Charges of both signs crowd this site on a bacterial putative pre-16S rRNA nuclease. Acidic helix residues lie close to lysines, arginines and a few hydrophobic side chains, so a binder has to pair with one charge without repelling its neighbour.

Target sequence: MRIMGLDIGSHTIGIAISDELGLTAQALKTLRRRSMDEDLRELLEIIAQFRIEKLVVGLPRNMDGTLGKQADGVLQWIKAAEKRINLPTLTWDERLSTVEASRVLLQADLSRKKRRKVIDKLAAVLILQGYLNQIRKHQNGSLPST

Starting antibody Fv: VH: QVQLTESGPGLVAPSQSLSITCTVSGFSLTDFEVHWVRQPPGKGLEWLVVIYVNGSAVYNSALKSRLSISKDNSKSQVFLKMNSLQTDDTAMYYCARDDELDYWGQGTTLTVSS VL: DIELTQSPATLSVTPGDSVSLSCRASQSVGSRLHWYQQKSHESPRLLIKYVNELESGIPSRFSGSGSGTDFTLSINSVETEDFGMYFCQQHYSLPSTFGGGTKLEIK

Modelled complex:
């Protein structure tokens, strides 16, 4: 079962896919956003090529847990995409992943343009890996102590 | 300074196999996809394959049965194999970076002749 | 596969002329169309990406326009260094495809 992770940005979409067992997230590519129709066409092609069965979309909540303009934009994107993409689609709270991505990239001595490309792909990986880790945790689950 | 450099055998007999290597510098194969494109003498360009950051690949369907691609991120190398060579596989073979093909190698010539 | 048809096949001009090169797609490619220059015995070089975005280091006399199926590369006041082959490429749908090229040559 392959799962695709998406980081929906204002100008780009970062794309990660899982292995066939759904255990590890790996960066695939970053697509340049042009129009909803073009962008969805490219995503549908990737979905077909890799036999994707589920989408996980990052949701950039404010640090207090409220929805901001970026999160509203992602939810609007999901609603529009559902008309064309017939797959189960989940959101993932990006607060769970963003701190680690920033820490790793601050340690790297990269140019500003190189950092942006790496951040876009890394964000998608962190979104998807966070989801995959949560599923494994529930599958291996321990009972609540209360 | 982004650089891509192709190396290969030059001359190969029909029915044999091609193996060519793209060595990259100035960027990491963990950050960018790589494409292969060929150009027969005096003719246009033909896209062959992409290898994505994670190592998965998509091949031109016309050539898929004869192509394979792999890479070694630690060596900064991409490897292209083509089997069952014919004389019409004679071409310049290029590797190029990213889906925009923003940087190209100088190419390596393959001649398929007895 | 999406076929790209470039016209004319050859364009003979004098330095200082302004020219337009045509690329027509067999179906819509949206805005995922790029232009490359290839001089004799050299590798292709990216000129314009996404129809009209000039690549860094490319002279401003180059420009691109079009949408959907019809695209144009324009060179304002051709210089002697501009002679060579020009290709369009789409990456809207795999396999990615190239046009057959336009040769820009000195008259």
């Amino acid at each position: 079962m392959r799962i695709m992770g998406l980081d929906i940005g204002s100008h780009t979409i970062g794309i990660a896919i899982s292995d066939e067992l759904g255990l590890t997230a790996q960066a695939l590519k970053t697509l340049r956003r042009r129009s909803m129709d073009e962008d969805l066409r490219e995503l549908l092609e990737i979905i077909a090529q890799f036999r994707i069965e589920k989408l996980v979309v990052g949701l950039p909540r404010n640090m207090d847990g409220t929805l901001g303009k970026q999160a509203d934009g992602v939810l609007q994107w999901i609603k529009a995409a559902e008309k064309r993409i017939n797959l189960p689609t989940l959101t993932w709270d990006e607060r769970l992943s963003t701190v680690e991505a920033s820490r790793v990239l601050l340690q790297a001595d990269l140019s500003r343009k190189k950092r942006r490309k790496v951040i876009d792909k890394l964000a998608a990986v962190l979104i998807l890996q966070g989801y995959l880790n949560q599923i494994r945790k529930h599958q291996n689950g321990s009972l609540p102590s209360t | 300074q982004v650089q891509l450099t192709e190396s290969g055998p030059g001359l190969v007999a029909p029915s044999q196999s091609l193996s060519i290597t793209c060595t990259v510098s100035g960027f990491s194969l963990t950050d960018f996809e790589v494409h292969w494109v060929r150009q027969p003498p005096g003719k246009g360009l033909e896209w062959l394959v992409v290898i994505y950051v994670n190592g998965s690949a998509v091949y031109n369907s016309a050539l898929k049965s004869r192509l394979s691609i792999s890479k070694d991120n630690s060596k900064s190398q991409v490897f292209l194999k083509m089997n069952s060579l014919q004389t019409d596989d004679t071409a310049m073979y290029y590797c190029a970076r990213d889906d925009e093909l923003d940087y190209w190698g100088q190419g390596t010539t393959l001649t398929v002749s007895s | 596969d999406i076929e790209l048809t470039q016209s004319p096949a050859t364009l003979s001009v004098t330095p200082g002329d302004s020219v337009s090169l045509s690329c027509r797609a067999s179906q819509s490619v949206g805005s995922r169309l790029h232009w490359y220059q290839q001089k004799s015995h050299e590798s292709p070089r990216l000129l314009i990406k996404y129809v009209n975005e000039l690549e860094s280091g490319i002279p401003s006399r180059f420009s691109g326009s079009g949408s959907g199926t019809d695209f144009t590369l324009s060179i304002n006041s051709v210089e002697t260094e501009d002679f060579g082959m020009y290709f369009c490429q789409q990456h809207y749908s795999l396999p990615s495809t190239f046009g057959g090229g336009t040769k820009l040559e000195i008259k």

All structures and binding outcomes here were computed, not measured. Numbering is sequential along each chain. Antibody residues carry HC (heavy chain) or LC (light chain), and unlabelled residues belong to the target.

The first candidate combined HC Tyr52Ile + LC Glu53Lys. The CDR-H2 tyrosine had rested against Leu28, Lys29 and Phe50, while the CDR-L2 glutamate formed salt bridges with Arg32 and Arg34. The pair was predicted to destabilize the complex severely, leaving no reliable binding pose. Ring loss or charge reversal could have been responsible.

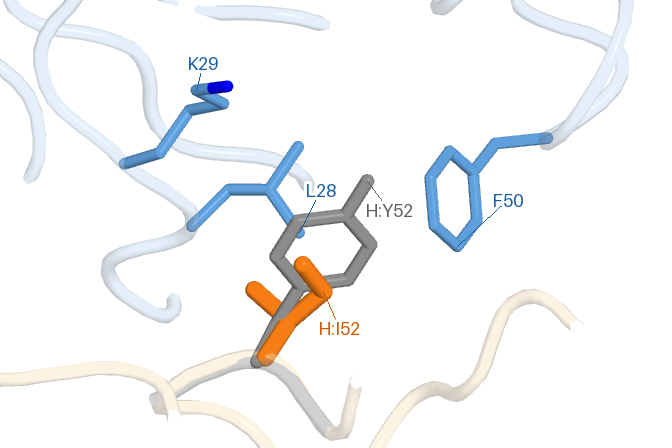
HC Tyr52Ile overlaid on the earlier pose beside Leu28, Lys29 and Phe50, with the old side chain gray, the new one orange and target residues blue. Each close-up shows one of several predicted models, with close polar atoms joined by dashes; the text counts only contacts that most of the models share.

HC Gly26Thr + LC Arg32Gln changed a CDR-H1 glycine with no stable contact and a CDR-L1 arginine that bridged Glu38, Asp39 and Glu42 and hydrogen-bonded to the backbone of target Arg32. The modelled interface deteriorated sharply, and the antibody could not be placed with confidence. Neutral glutamine cannot form those salt bridges, a plausible cause, although the glycine may also have mattered.

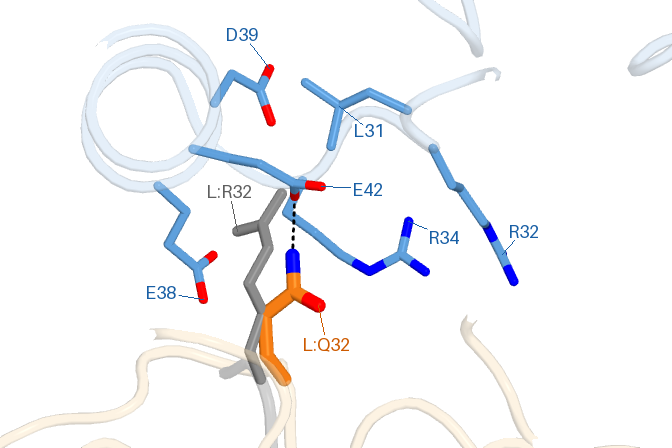
LC Arg32Gln near target Arg32, Glu38, Asp39 and Glu42.

HC Ala57Ser added a hydroxyl at a CDR-H2 position that had made no lasting contact. Predicted stability was essentially unchanged. The serine did not engage the target either, and the starting design remained the baseline.

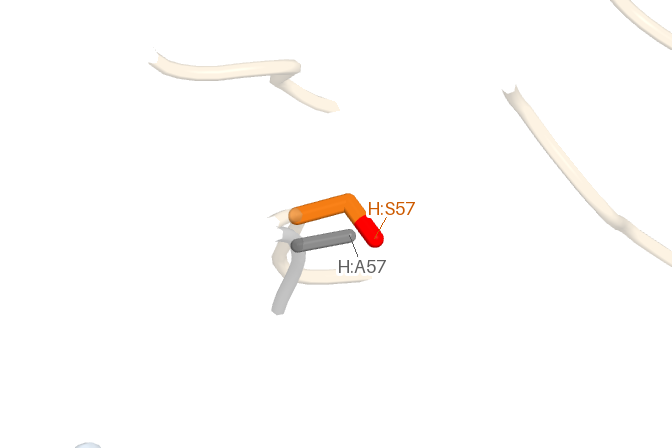
HC Ala57Ser, with no target residue near enough to draw.

The same mutation returned in HC Ala57Ser + LC Pro95Lys, alongside replacement of a CDR-L3 proline that also lacked steady contacts. This candidate was predicted to stabilize the complex, and both mutations entered the baseline. The serine grazed Gln49 and the lysine made no persistent contact, but neighbouring LC Leu94 gained packing against Ile46. Removing the proline may have let the loop settle differently, though that mutation was never tested alone.

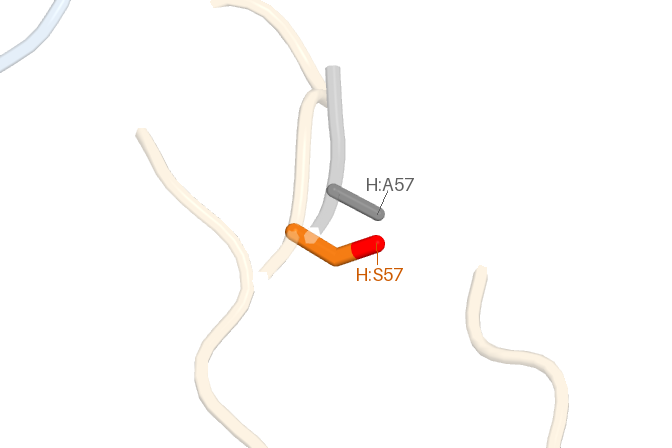
HC Ala57Ser in the paired candidate, with no target residue within drawing range.

HC Asn54Leu replaced a CDR-H2 residue that lay against Gln26 and shared a backbone-to-backbone hydrogen bond with Ala27. A large deterioration of the modelled interface followed, with no dependable pose. Asparagine readily adopts turn conformations that leucine disfavors, so the backbone pairing with this strand may have been disturbed.

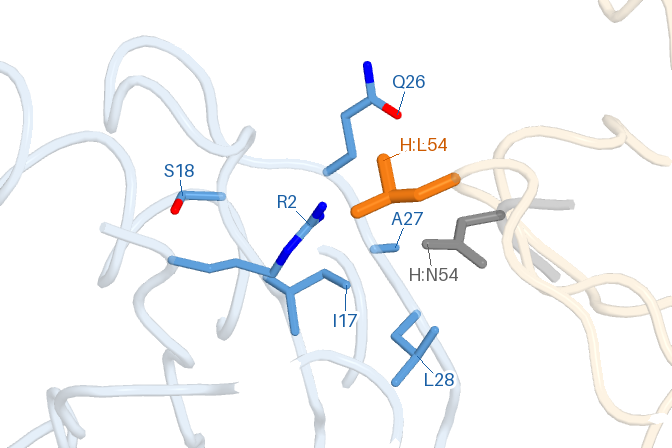
HC Asn54Leu beside Gln26, Ala27 and Leu28.

In HC Glu100Tyr + LC Arg32Leu, the CDR-H3 glutamate had no regular partner, whereas the arginine had engaged Glu38, Asp39 and Glu42. The prediction was a strongly destabilized complex. Neither new side chain held a contact, LC Tyr92 left Glu38, and LC Leu94 lost its backbone hydrogen bond to Glu45. As with glutamine, the acidic cluster had lost its counter-charge, a likely explanation that neither candidate isolated.

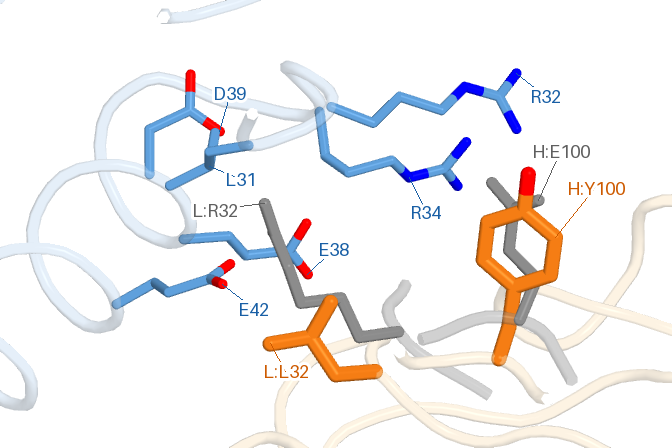
LC Arg32Leu and HC Glu100Tyr, with target Arg32, Glu38, Asp39 and Glu42.

LC Leu94Asp altered the residue that lay across Glu45, Ile46 and Gln49 and hydrogen-bonded to Glu45 through its backbone. The modelled interface deteriorated so much that no credible pose remained. Aspartate probably gave up hydrophobic packing while bringing negative charge to an already acidic helix.

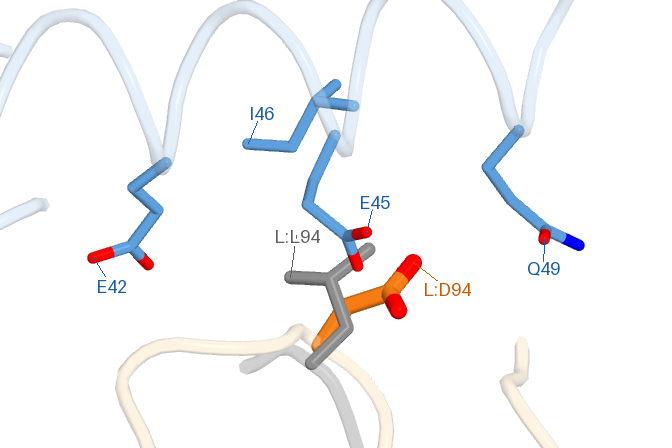
LC Leu94Asp facing Glu42, Glu45, Ile46 and Gln49.

HC Tyr52His + LC Tyr50Ile exchanged two tyrosines, the first against Leu28, Lys29 and Phe50, the second against target Arg32 and Arg34. Together they were predicted to destabilize the complex greatly, and placement became uncertain. Histidine is smaller and more polar, and isoleucine offers arginines no flat ring, so either could have contributed.

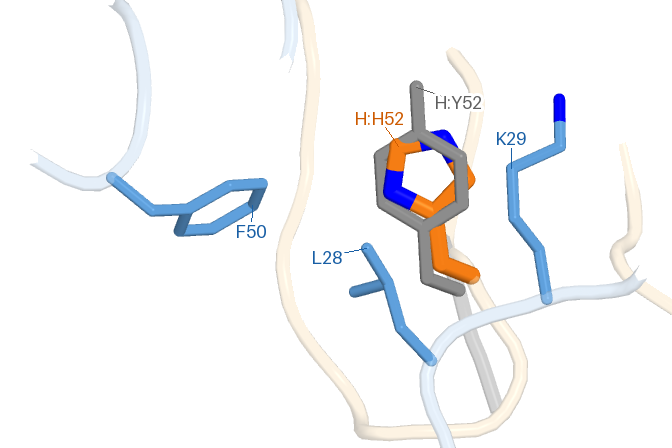
HC Tyr52His superimposed on the earlier pose, with Leu28, Lys29 and Phe50.

LC Ser31Arg enlarged a CDR-L1 residue whose side chain had hydrogen-bonded to Arg34 and Glu38. The modelled interface deteriorated markedly. The arginine kept a backbone bond to Glu38 and leaned against it, but the serine's side-chain bonds vanished, and both LC Arg32 and LC Tyr50 lost contact with target Arg32. A long cation seemed a poor fit for the space beside Arg34.

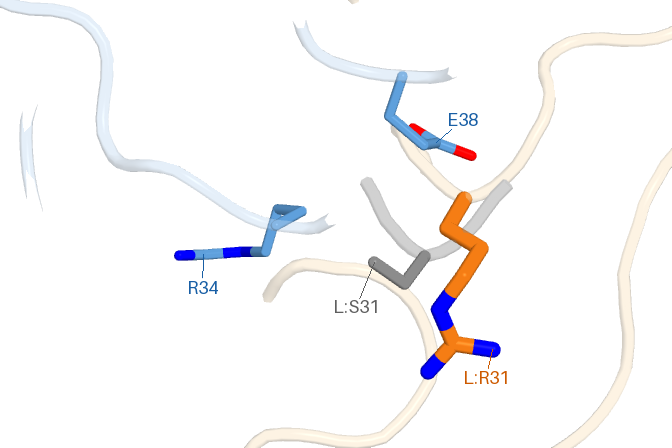
LC Ser31Arg with Arg34 and Glu38.

LC Tyr92Arg replaced a CDR-L3 ring that had leaned on Glu38 and Arg41. Predicted stability held roughly level, so the baseline stood. The arginine formed a salt bridge with Glu45 but approached the like-charged Arg41, and these effects may have cancelled.

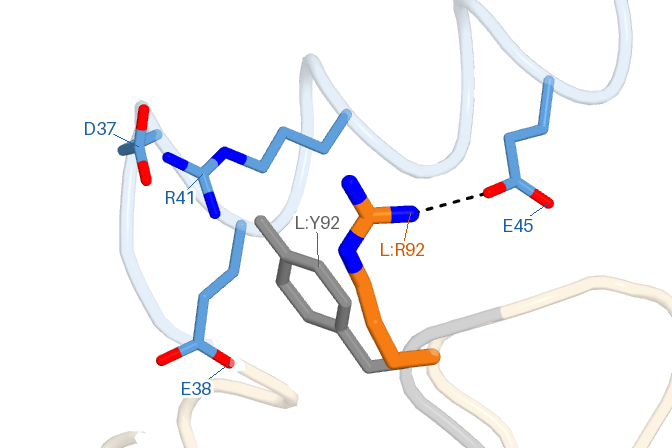
LC Tyr92Arg near Glu38, Arg41 and Glu45.

HC Asp98Leu + HC Asp99His removed two CDR-H3 acids. The first had no consistent contact in this baseline, and the second bridged Lys29 while sitting near Glu42. Severe destabilization was predicted. Leucine found no partner, histidine only brushed Thr30, and HC Val53 lost a backbone hydrogen bond with Leu28. Losing the Lys29 bridge plausibly outweighed any relief from Glu42, although the two mutations were not separated.

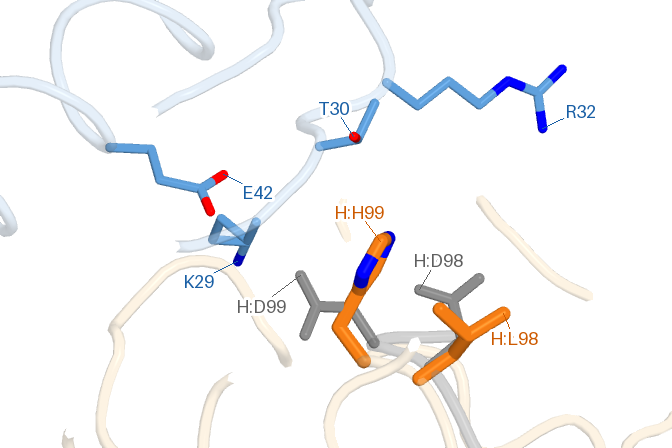
HC Asp99His and HC Asp98Leu, with target Lys29, Thr30, Arg32 and Glu42.

LC Glu53Arg reversed the charge of a residue then paired with Arg34. The modelled interface neither improved nor deteriorated appreciably, and the baseline was kept. The arginine sat near Arg34, while HC Asp99 gained a salt bridge to target Arg32 and HC Glu100 packed against it, perhaps compensating. This tolerance cast more suspicion on HC Tyr52Ile in the first candidate.

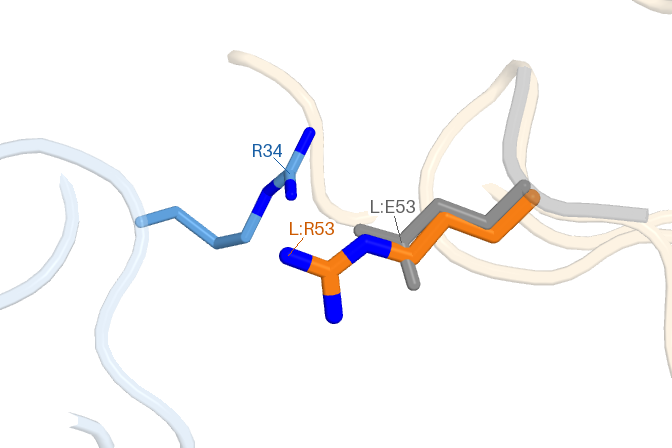
LC Glu53Arg next to Arg34.

HC Tyr52Ile + LC Ser93Glu again took the ring away from Leu28, Lys29 and Phe50, and changed a CDR-L3 serine that had only skimmed Glu45. The complex was predicted to be far less stable, with no trustworthy pose. Ring loss was a recurring suspect, but a new acid beside Glu45 could also have been costly.

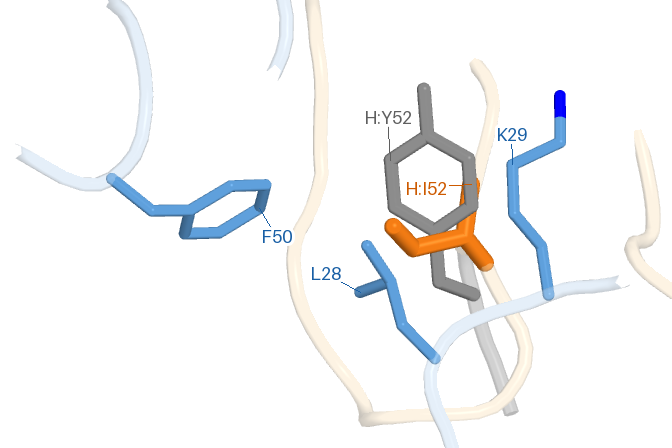
HC Tyr52Ile laid over the earlier pose, alongside Leu28, Lys29 and Phe50.

LC Gly30Asn + LC Ser31Asn replaced a glycine that had grazed Glu38 and the serine bonded to Arg34 and Glu38. Deterioration of the modelled interface was substantial. The asparagines packed against Glu38 and Arg34 respectively, without the serine's hydrogen bonds. LC Ser93 gained a bond to Glu45, but HC Tyr52 lost Lys29 and HC Val53 lost Leu28. Extra bulk in CDR-L1 may have shifted the whole antibody.

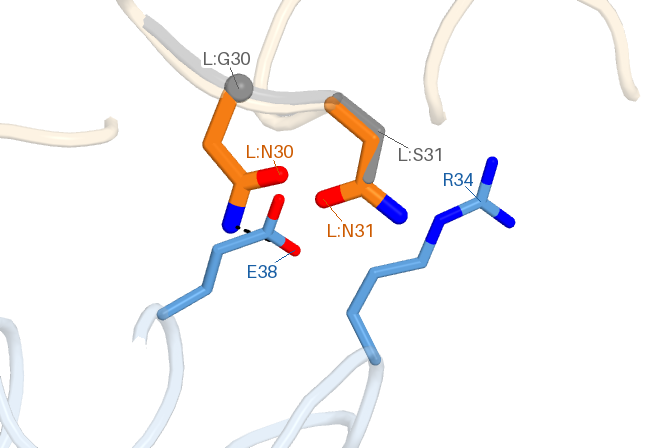
LC Ser31Asn and LC Gly30Asn near Arg34 and Glu38, with the old binder overlaid on the new pose.

LC Tyr92Ser shortened the side chain resting on Glu38 and Arg41. The modelled interface improved, and this candidate became the baseline. Serine made only a glancing contact with Glu45, but LC Ser28 gained a backbone hydrogen bond to Arg41. A small residue may have given Arg41 room to reach CDR-L1, which neither tyrosine nor arginine offered.

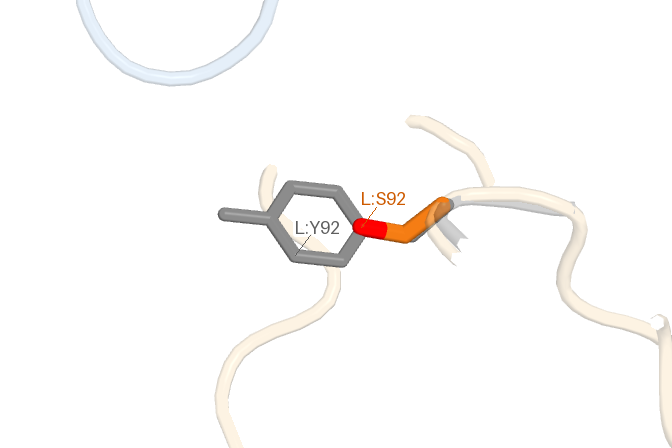
LC Tyr92Ser, with the old binder overlaid on the new pose and no target residue close enough to draw.

HC Tyr52Phe removed just the hydroxyl from the ring against Leu28, Lys29 and Phe50. Predicted stability was about the same, and tyrosine stayed in the baseline. Phenylalanine kept all three contacts, although HC Asp31 lost its backbone bond to Lys121 and LC Arg32 its packing against Glu38. The six-membered ring appeared to matter more than the hydroxyl.

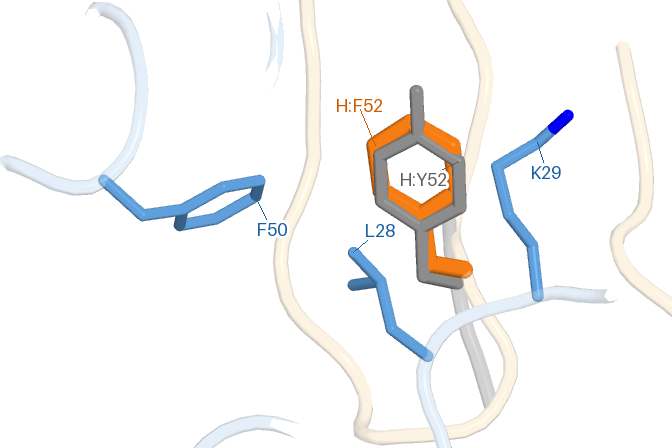
HC Tyr52Phe against Leu28, Lys29 and Phe50.

The best design carried HC Ala57Ser + LC Pro95Lys + LC Tyr92Ser and was predicted, with a confident pose, to form a more stable complex than the starting antibody.

Final sequence: VH: QVQLTESGPGLVAPSQSLSITCTVSGFSLTDFEVHWVRQPPGKGLEWLVVIYVNGSSVYNSALKSRLSISKDNSKSQVFLKMNSLQTDDTAMYYCARDDELDYWGQGTTLTVSS VL: DIELTQSPATLSVTPGDSVSLSCRASQSVGSRLHWYQQKSHESPRLLIKYVNELESGIPSRFSGSGSGTDFTLSINSVETEDFGMYFCQQHSSLKSTFGGGTKLEIK

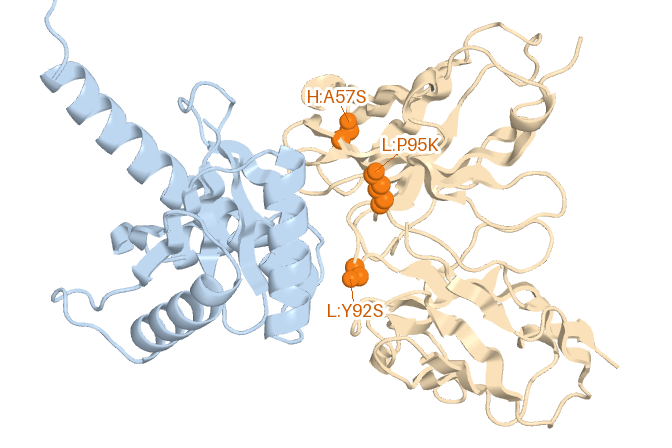
The final complex, with the target pale blue, the binder pale orange and side chains changed from the start as orange spheres.

Overall, the predictions favored arginine at LC 32 for Glu38, Asp39 and Glu42, a compact hydrogen-bonding serine at LC 31, and hydrophobic leucine at LC 94 over Ile46. Along the target strand they favored tyrosine or phenylalanine at HC 52, asparagine at HC 54 and an acid at HC 99 for Lys29. The evidence for LC 32, HC 99 and the need for the HC 52 ring rested on paired mutations. In the final model, HC Asp98, HC Glu100 and HC Asp102 also met the basic helix bearing Lys114 and Lys117.

The predicted gains came with a small residue at LC 92 and the HC Ser57 and LC Lys95 pair, apparently through contacts made by nearby residues. LC 53 tolerated either charge. The models argued against enlarging LC 30 and LC 31, placing acids opposite Glu45, or neutralizing the charges that met the acidic cluster and Lys29.